Side-chain replacements in a nanobody against a Runella LytTR protein

The target is an HTH LytTR-type domain-containing protein from Runella, possibly a single domain of it: MRFLQFDKDKLADVFLFEAERNYTMVYYHNGHRDVYSFPLKRFHEFLLNEPSFVRIHKSYLVNRRYIKAIARDHIQLHNGQFLPVARRREV

The starting binder is a nanobody, numbered sequentially along its chain: QVQLQESGGGLVQAGGSLRLSCAASGTTFSILIMGWYRQAPGKERELVASILGGSITYYADSVKGRFTISRDNAKNTVYLQMNSLKPEDTAVYYCAVAINFSGLDEEDYDYWGQGTQVTVSS

Co-folded model of the target and the binder:
């Protein structure tokens, strides 16, 4: 079994982890992106003790420091992006 | 296990102000989201305002510009400053909190207070 290795010193620069099938896209606020061959669930488990990260959807794990606004069924990031919020059962 | 104690309700004339408080106790977990709901007689409970962390807020359209939600994370206490009160603001106001964010619907909150009555006379 492969172990997830991610440099936690970079977490403050990440605004979003996004699921894409069996891959996770990692988005940095400076525009850089990484791709990991691990599902988002593995990142969520890896980050359980990181209070800045919030699982809002089966596809999205968001750094709350980059959230601009919240609504009933979505959030808006400071970059203008809208992301859906799933009901608890879907996460 | 988590207990919510609301205070600050009462009777006030239209145009007046009230400040609601809700203190959370009985948890060692950080509370991520806190909010206020209200229920008028014969109506469904509705979201008034929520705050995520310390500064990310949501307001129902009917209260924007008149109500302000804030929280003191050290005290696990959420506040609702209600200004320019109208008779239609009359309701039981409920405090609600969640350990994790999963949305702003009733089912997304883990713990609820008993409610405090706000009555706005004309």
């Amino acid at each position: 079994m492969r172990f997830l290795q991610f440099d936690k010193d970079k977490l403050a620069d990440v605004f979003l982890f996004e699921a894409e099938r069996n891959y996770t896209m990692v988005y940095y606020h400076n525009g850089h992106r990484d791709v990991y061959s691990f599902p988002l669930k593995r990142f969520h488990e890896f980050l359980l003790n990181e209070p800045s990260f919030v699982r809002i959807h089966k596809s999205y794990l968001v750094n709350r420091r980059y959230i601009k606004a919240i609504a009933r069924d979505h959030i808006q990031l400071h970059n203008g992006q809208f992301l859906p919020v799933a009901r608890r059962r879907e996460v | 296990q988590v207990q919510l104690q609301e205070s600050g309700g009462g009777l006030v004339q239209a145009g007046g102000s009230l400040r609601l408080s809700c203190a959370a106790s009985g948890t060692t977990f950080s509370i991520l989201i806190m909010g206020w709901y209200r229920q008028a007689p014969g109506k469904e409970r509705e979201l008034v305002a929520s705050i995520l962390g310390g500064s990310i807020t949501y307001y129902a359209d009917s209260v924007k510009g008149r109500f302000t939600i804030s929280r003191d994370n050290a005290k696990n206490t959420v506040y609702l400053q209600m200004n320019s009160l109208k008779p239609e603001d009359t309701a039981v106001y409920y405090c609600a909190v969640a350990i994790n964010f999963s949305g702003l619907d009733e089912e997304d909150y883990d713990y609820w207070g008993q409610g405090t009555q706000v009555t706005v006379s004309s």

Every structure and outcome here reflects a computed picture of the interface, and none comes from a laboratory measurement.

Round 1 makes the replacements F101Y, E107M and D108Y in the binder's CDR3. The starting design has no reliable placement on the target, so the old residues have no assignable contacts. Predicted binding is reduced. The variant is no more settled, leaving no contacts to explain the result, and the starting design remains the current lead.

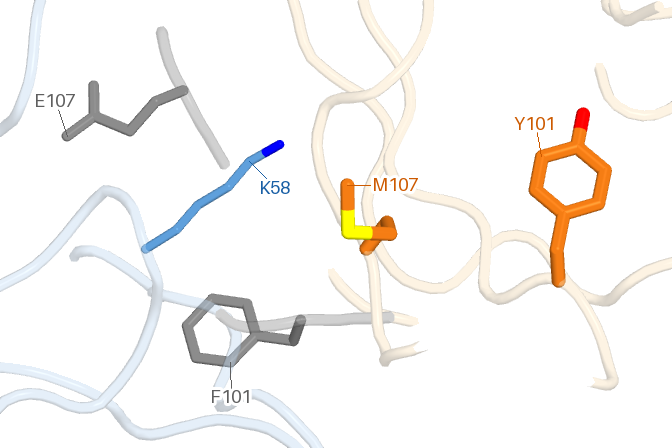
F101Y and E107M near target Lys58, with the old binder overlaid on the new pose, old side chains in gray, new ones in orange and the target in blue. Dashes in these pictures mark polar contacts in a single prediction; some don't hold up in repeat predictions, and the text doesn't count them.

Round 2 introduces G54E in CDR2 and N100E in CDR3, again at positions without known partners. Predicted binding is improved, and this variant becomes the current lead. An interface can now be read, although binder Glu54 has no consistent partner and Glu100 only grazes target Arg88. Added negative charge may suit this arginine-rich surface, but the direct contacts explain little.

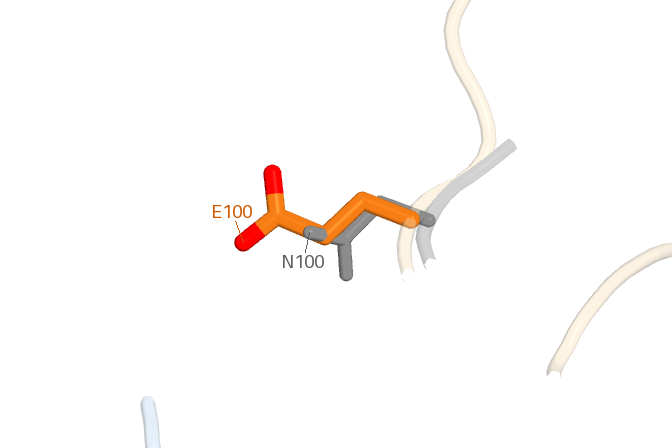
The N100E replacement, with no target residue near enough to be drawn.

Round 3 combines L52K, G53L and G103D. Binder Leu52 rests on target Ile70, while Gly53 and Gly103 brush target Arg64 and Val85, respectively. The set is predicted to be harmful and is dropped. The nanobody loses its defined placement, perhaps because charges now face hydrophobic side chains, or because the loops need the flexibility of glycine.

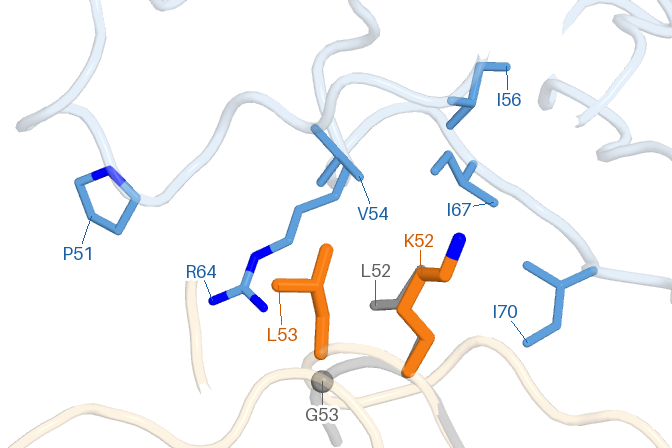
L52K and G53L overlaid on the earlier pose, near target Val54, Arg64, Ile67 and Ile70.

Round 4 tries L32A and Y58T. In CDR1, Leu32 lies against target Val54 and Arg64, and in CDR2, Tyr58 covers target Ile70, Ala71 and Arg72. The pair is predicted to destabilize the complex severely. No dependable pose remains. Both replacements shorten a large side chain, which probably removes packing surface in separate parts of the interface.

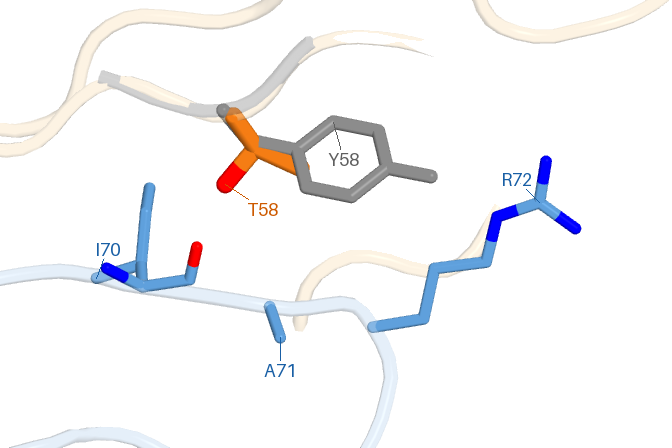
Y58T superimposed on the earlier pose, beside target Ile70, Ala71 and Arg72.

Round 5 brings L104M and D108W into CDR3. Binder Leu104 sits against target Ile70, Ala71 and Arg72, and Asp108 just reaches target Arg88. Predicted binding is greatly reduced, and the docking becomes uncertain. Methionine may fit less snugly than branched leucine, while tryptophan puts bulk in place of a negative charge near an arginine.

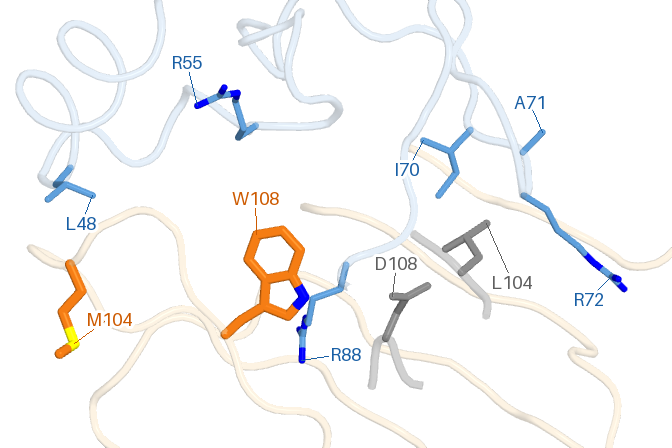
L104M and D108W overlaid on the earlier pose, with target Ile70, Ala71, Arg72 and Arg88.

Round 6 tests I56D and S102W. The binder's Ile56 lies along a target strand at Ile67, Ala69 and Ile70, and its Ser102 leans on target Arg88. These replacements are predicted to impair binding. The variant finds no clear orientation. Aspartate is probably a poor partner for that nonpolar strand, though the large tryptophan could also be responsible.

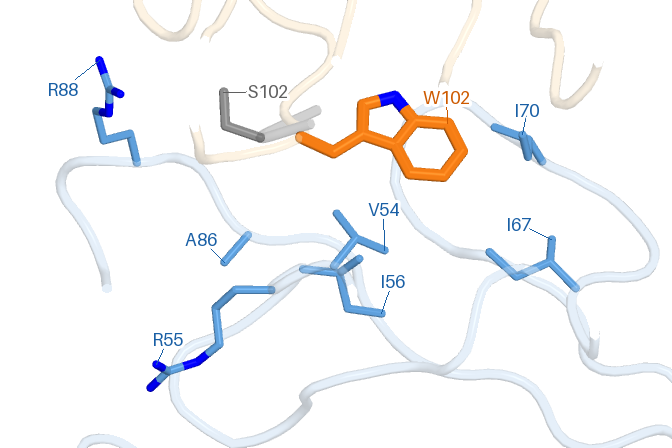
S102W among target residues including Val54, Ile56, Ile70 and Arg88.

Round 7 makes L52M, S102M and D108E. Binder Leu52 contacts target Ile70, while Ser102 and, more faintly, Asp108 meet target Arg88. The combination is predicted to be deleterious, so the round 2 design is still the current lead. With no trustworthy pose for the variant, contacts cannot say which change matters.

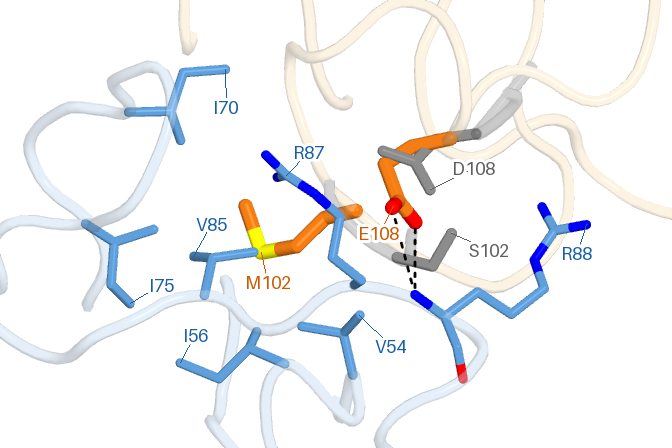
S102M and D108E, with target Val54, Ile56, Val85 and Arg88 among the residues drawn.

Round 8 combines S30F, I56V and S102P. Binder Ser30 has no regular partner, Ile56 lies on target Ile67, Ala69 and Ile70, and Ser102 meets target Arg88. Predicted binding is greatly improved, and all three replacements enter the current lead. Phe30 now rests on target Pro51 and Arg64, Val56 keeps the strand contacts, and Pro102 settles against target Val54 and Ile56.

Elsewhere, binder Phe101 reaches target Arg88 and Leu104 gains a backbone hydrogen bond to target Arg72. Binder Leu52 moves from target Ile70 to Arg64, and Tyr58 leaves target Ile70 and Ala71. The gain plausibly comes from new nonpolar packing and a CDR3 stiffened by proline, but no single replacement can take the credit.

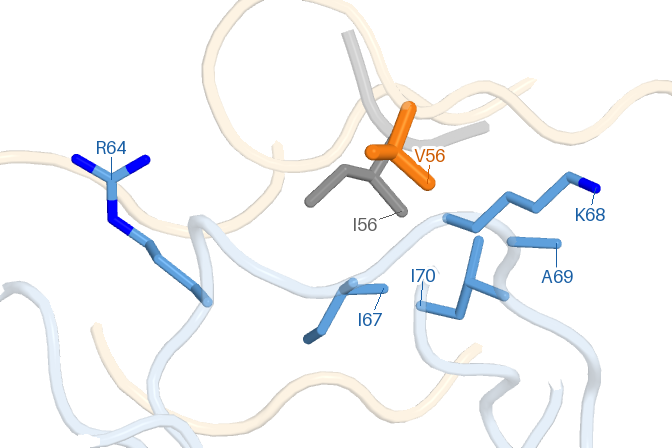
I56V beside target Arg64, Ile67, Lys68, Ala69 and Ile70.

Round 9 introduces I33A and T57S at binder residues that only skim target Ile70. The pair is predicted to be very harmful, and the nanobody no longer docks in a defined way. Such light contacts do not explain so large a loss. One possibility is that these beta-branched residues support the shapes of CDR1 and CDR2.

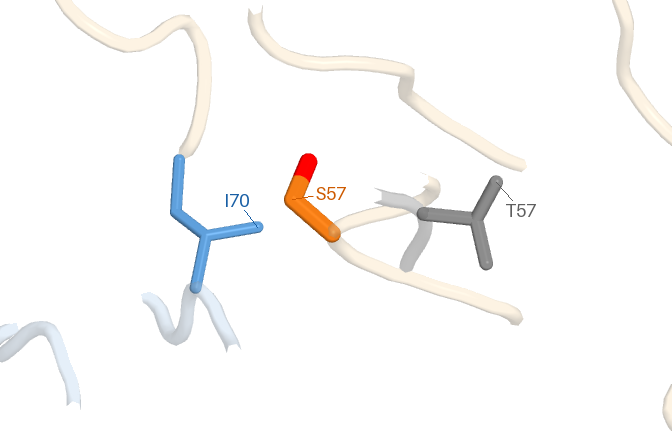
T57S overlaid on the earlier pose, next to target Ile70.

Round 10 tries F101W and P102N. Binder Phe101 lies against target Val85 and Arg88, and Pro102 against target Val54 and Ile56. Predicted binding is sharply reduced. Trp101 contacts target Val54, Ile56, Ile70 and Val85, taking over the proline's patch, while Asn102 turns to target Arg89. Binder Leu52 and Tyr58 regain their earlier contacts, but Phe30 and Leu52 lose target Arg64, and Leu104 loses its backbone hydrogen bond. The loop seems to rearrange at a cost to the wider interface.

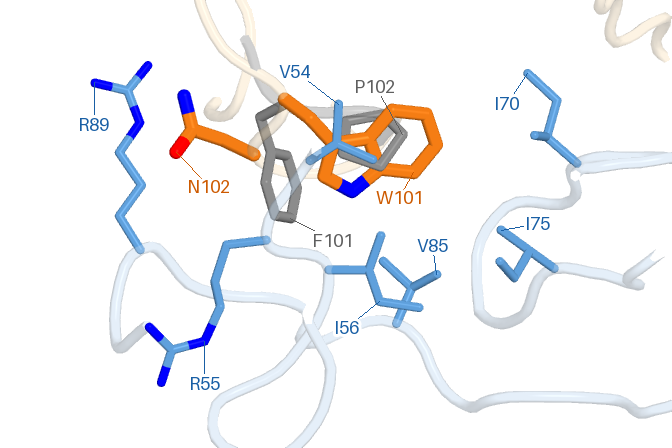
F101W and P102N amid target Val54, Ile56, Ile70, Val85 and Arg89.

Round 11 makes A98G and D105E in CDR3. Binder Ala98 has no lasting contact with the target, and Asp105 forms a salt bridge with target Arg72. The pair is predicted to stabilize the complex and is carried into the current lead. Glu105 keeps that bridge, and Gly98 still has no partner. Binder Glu100 gains a salt bridge with target Arg88, while Leu52 releases target Arg64 and Pro102 releases target Val54. Either the freer backbone or the longer acid may let the loop align its charges better.

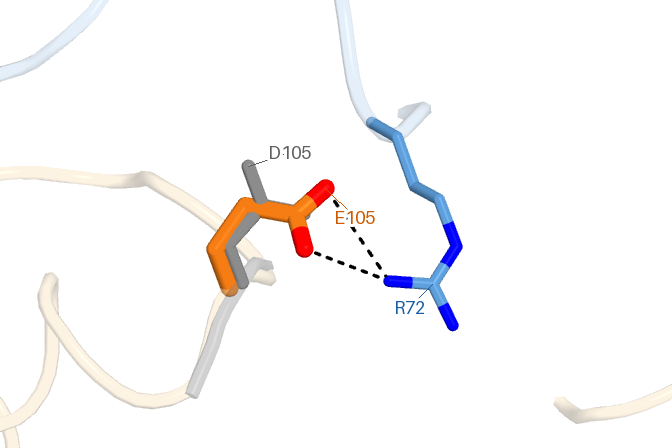
D105E alongside target Arg72.

Round 12 applies F30S and V56I, both returns to starting residues. Binder Phe30 covers target Pro51 and Arg64, and Val56 touches target Ile67, Ala69 and Ile70. Predicted binding is reduced. Ser30 holds no steady contact, whereas binder Ile56 keeps the strand and Tyr58 picks up target Ala71. Loss of the aromatic packing is the likelier cause, although it is not tested alone.

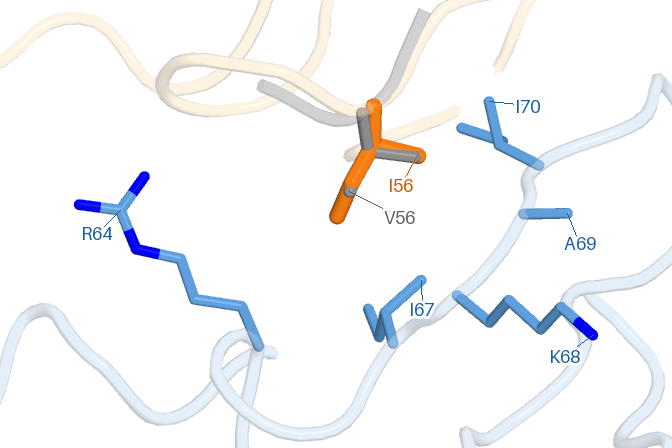
V56I against target Arg64 and the stretch from Ile67 to Ile70.

Round 13 pairs F30I with E100D. Binder Phe30 sits on target Pro51 and Arg64, and Glu100 is salt-bridged to target Arg88. The changes are predicted to impair binding. Ile30 retains Pro51 but misses Arg64, and Asp100 preserves the bridge. A flat ring may span this site better than a branched aliphatic group, though the shorter acid could also make a less favorable bridge.

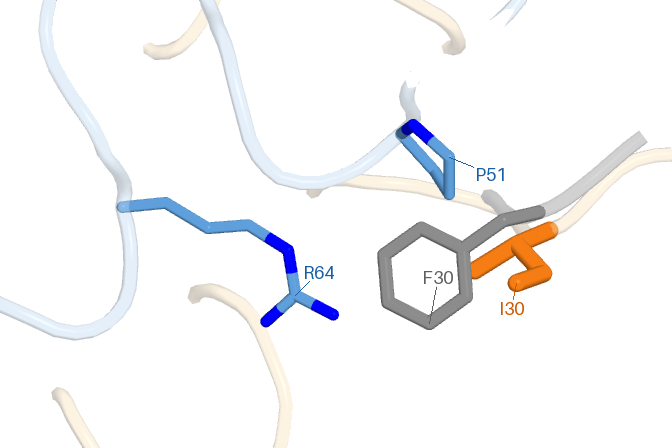
F30I next to target Pro51 and Arg64.

Round 14 tests E54Y and L104V. In the current lead, Glu54 forms a salt bridge with target Arg64, and Leu104 nestles against target Ile70, Ala71 and Arg72. The result is predicted to be strongly deleterious, with no convincing pose. Tyrosine cannot supply the charge and valine has less reach than leucine, so either replacement could remove an anchor.

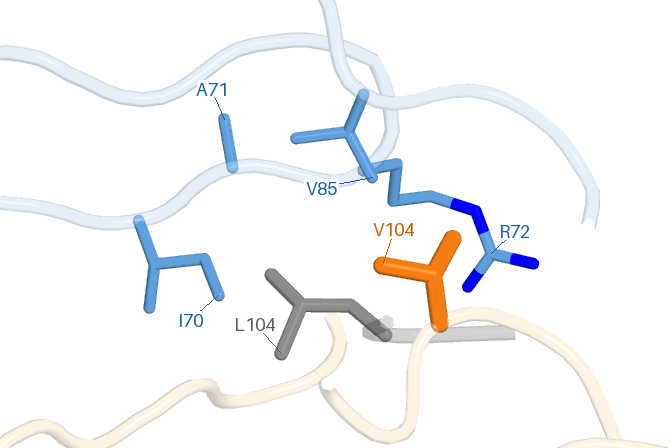
L104V with target Ile70, Ala71, Arg72 and Val85.

Round 15 makes F30S and E105D, changing the binder's ring on target Pro51 and Arg64 and its acid paired with target Arg72. Together they are predicted to destabilize the complex. Asp105 still bridges to Arg72, while Ser30 again lacks a partner. This fits a useful role for Phe30, without ruling out an effect of side-chain length at binder position 105.

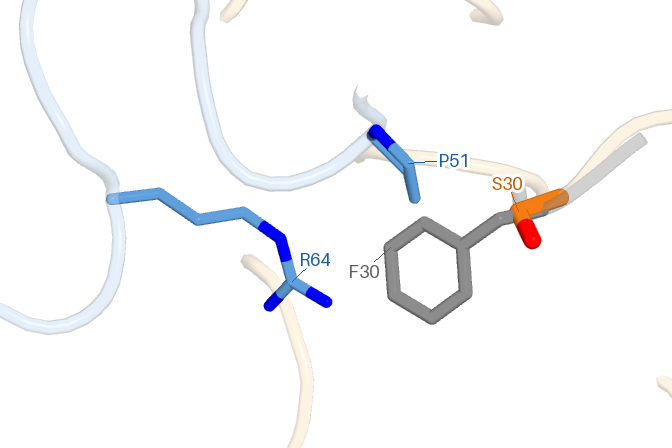
F30S beside target Pro51 and Arg64.

Round 16 introduces L104D and D108E. Binder Leu104 contacts target Ile70, Ala71 and Arg72, and Asp108 is now linked to target Arg88 by a backbone hydrogen bond. Predicted binding is greatly reduced, and the binder's position becomes ill-defined. Even with Arg72 nearby, position 104 probably needs nonpolar bulk more than charge. Lengthening the acid at 108 may add to the damage.

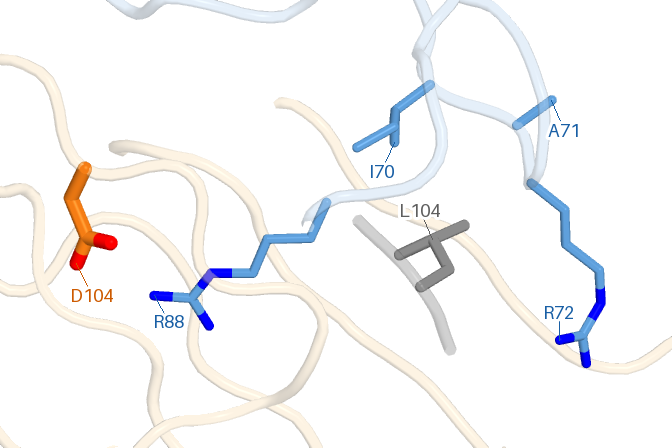
L104D superimposed on the earlier pose, near target Ile70, Ala71, Arg72 and Arg88.

Round 17 combines F30S, V56I and F101Y. Binder Phe30 meets target Pro51 and Arg64, Val56 lies on target Ile67, Ala69 and Ile70, and Phe101 sits among target Ile56, Val85 and Arg88. The set is predicted to impair binding severely. Ser30 loses the ring's contacts, and binder Ile56 keeps the strand. Tyr101 retains the phenylalanine's partners, adds target Arg55 and Val91, and hydrogen-bonds to the backbone of target Ile56 and Ala86. Binder Leu32, Leu47 and Tyr58 also gain contacts.

Round 12 differs only in lacking F101Y and suffers a smaller predicted loss, which points to the tyrosine as an added cost. Its extra contacts do not explain this; perhaps burying the hydroxyl costs more than its hydrogen bonds return.

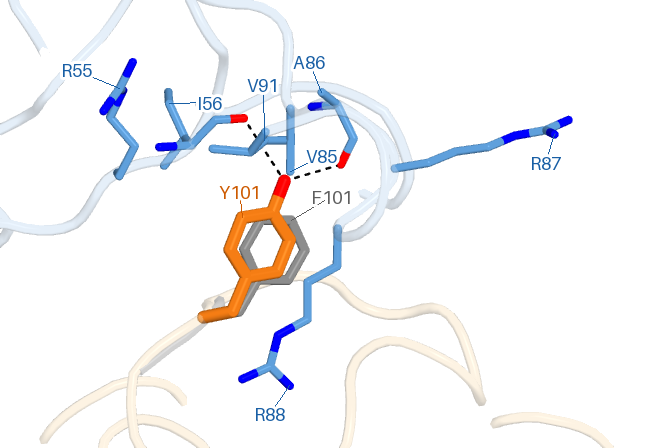
F101Y surrounded by target Arg55, Ile56, Val85, Ala86, Arg88 and Val91.

Round 18 tries E107W and D108Y. Binder Glu107 forms a salt bridge with target Arg89, and Asp108 has its backbone hydrogen bond with target Arg88. The pair is predicted to be highly deleterious, and no settled pose emerges. Exchanging acids for bulky aromatics probably removes the charge complementarity with these helical arginines.

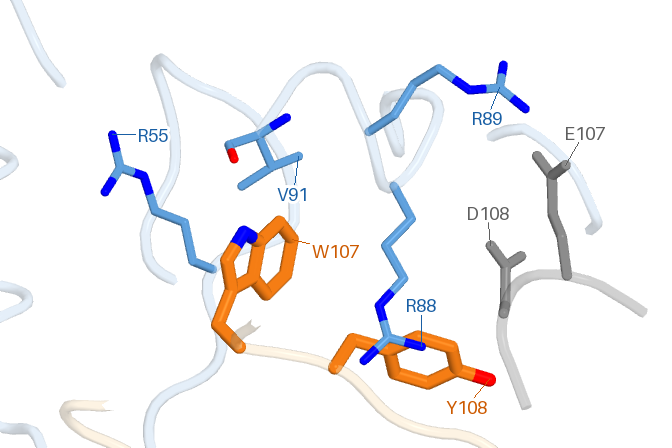
E107W and D108Y overlaid on the earlier pose, with target Arg55, Arg88, Arg89 and Val91.

The best design overall is the one from round 11, carrying S30F, G54E, I56V, A98G, N100E, S102P and D105E. Its predicted binding is greatly improved over the start, and its interface is modelled with confidence.

Its sequence is: QVQLQESGGGLVQAGGSLRLSCAASGTTFFILIMGWYRQAPGKERELVASILGESVTYYADSVKGRFTISRDNAKNTVYLQMNSLKPEDTAVYYCAVGIEFPGLEEEDYDYWGQGTQVTVSS

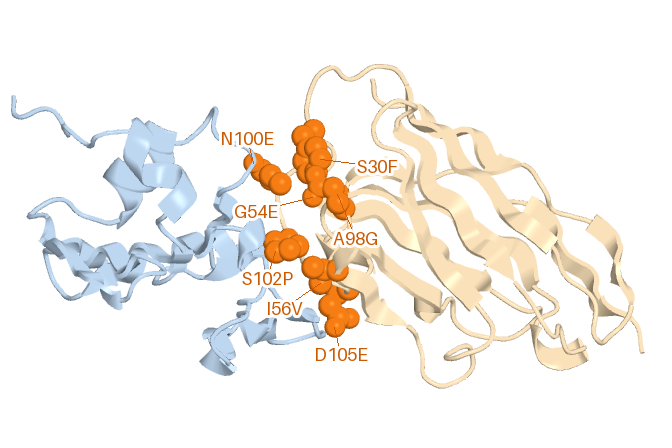
The whole final complex, with the target in pale blue, the binder in pale orange and the side chains that differ from the start as orange spheres.

The predictions favor a binder that covers the target's nonpolar patches with closely fitted side chains. In CDR3, that means phenylalanine at 101 against target Ile56, Val85 and Arg88, proline at 102 on target Ile56, and leucine at 104 against target Ile70, Ala71 and Arg72. In CDR1, they favor an aromatic ring at 30 across target Pro51 and Arg64, with Leu32 on target Val54. CDR2 supplies the aliphatic Leu52 and Val56 along the target strand that includes Ile67.

Around this packing, the predictions favor acids facing the target's arginines: binder Glu54 with Arg64, Glu105 with Arg72, Glu100 and Asp110 with Arg88, and Glu107 with Arg89. Binder Asp108 adds a backbone hydrogen bond with target Arg88, and every variant that replaces it fares worse.

They disfavor trading those acids for aromatics, putting charges at binder positions 52, 56 or 104, trimming the side chains at 30, 32, 33 or 58, and enlarging Phe101, even when the larger ring touches more of the target. Because the replacements come in groups, most of these preferences are inferred from patterns across rounds, and any one position is less certain than the overall picture of fitted nonpolar packing bordered by acids.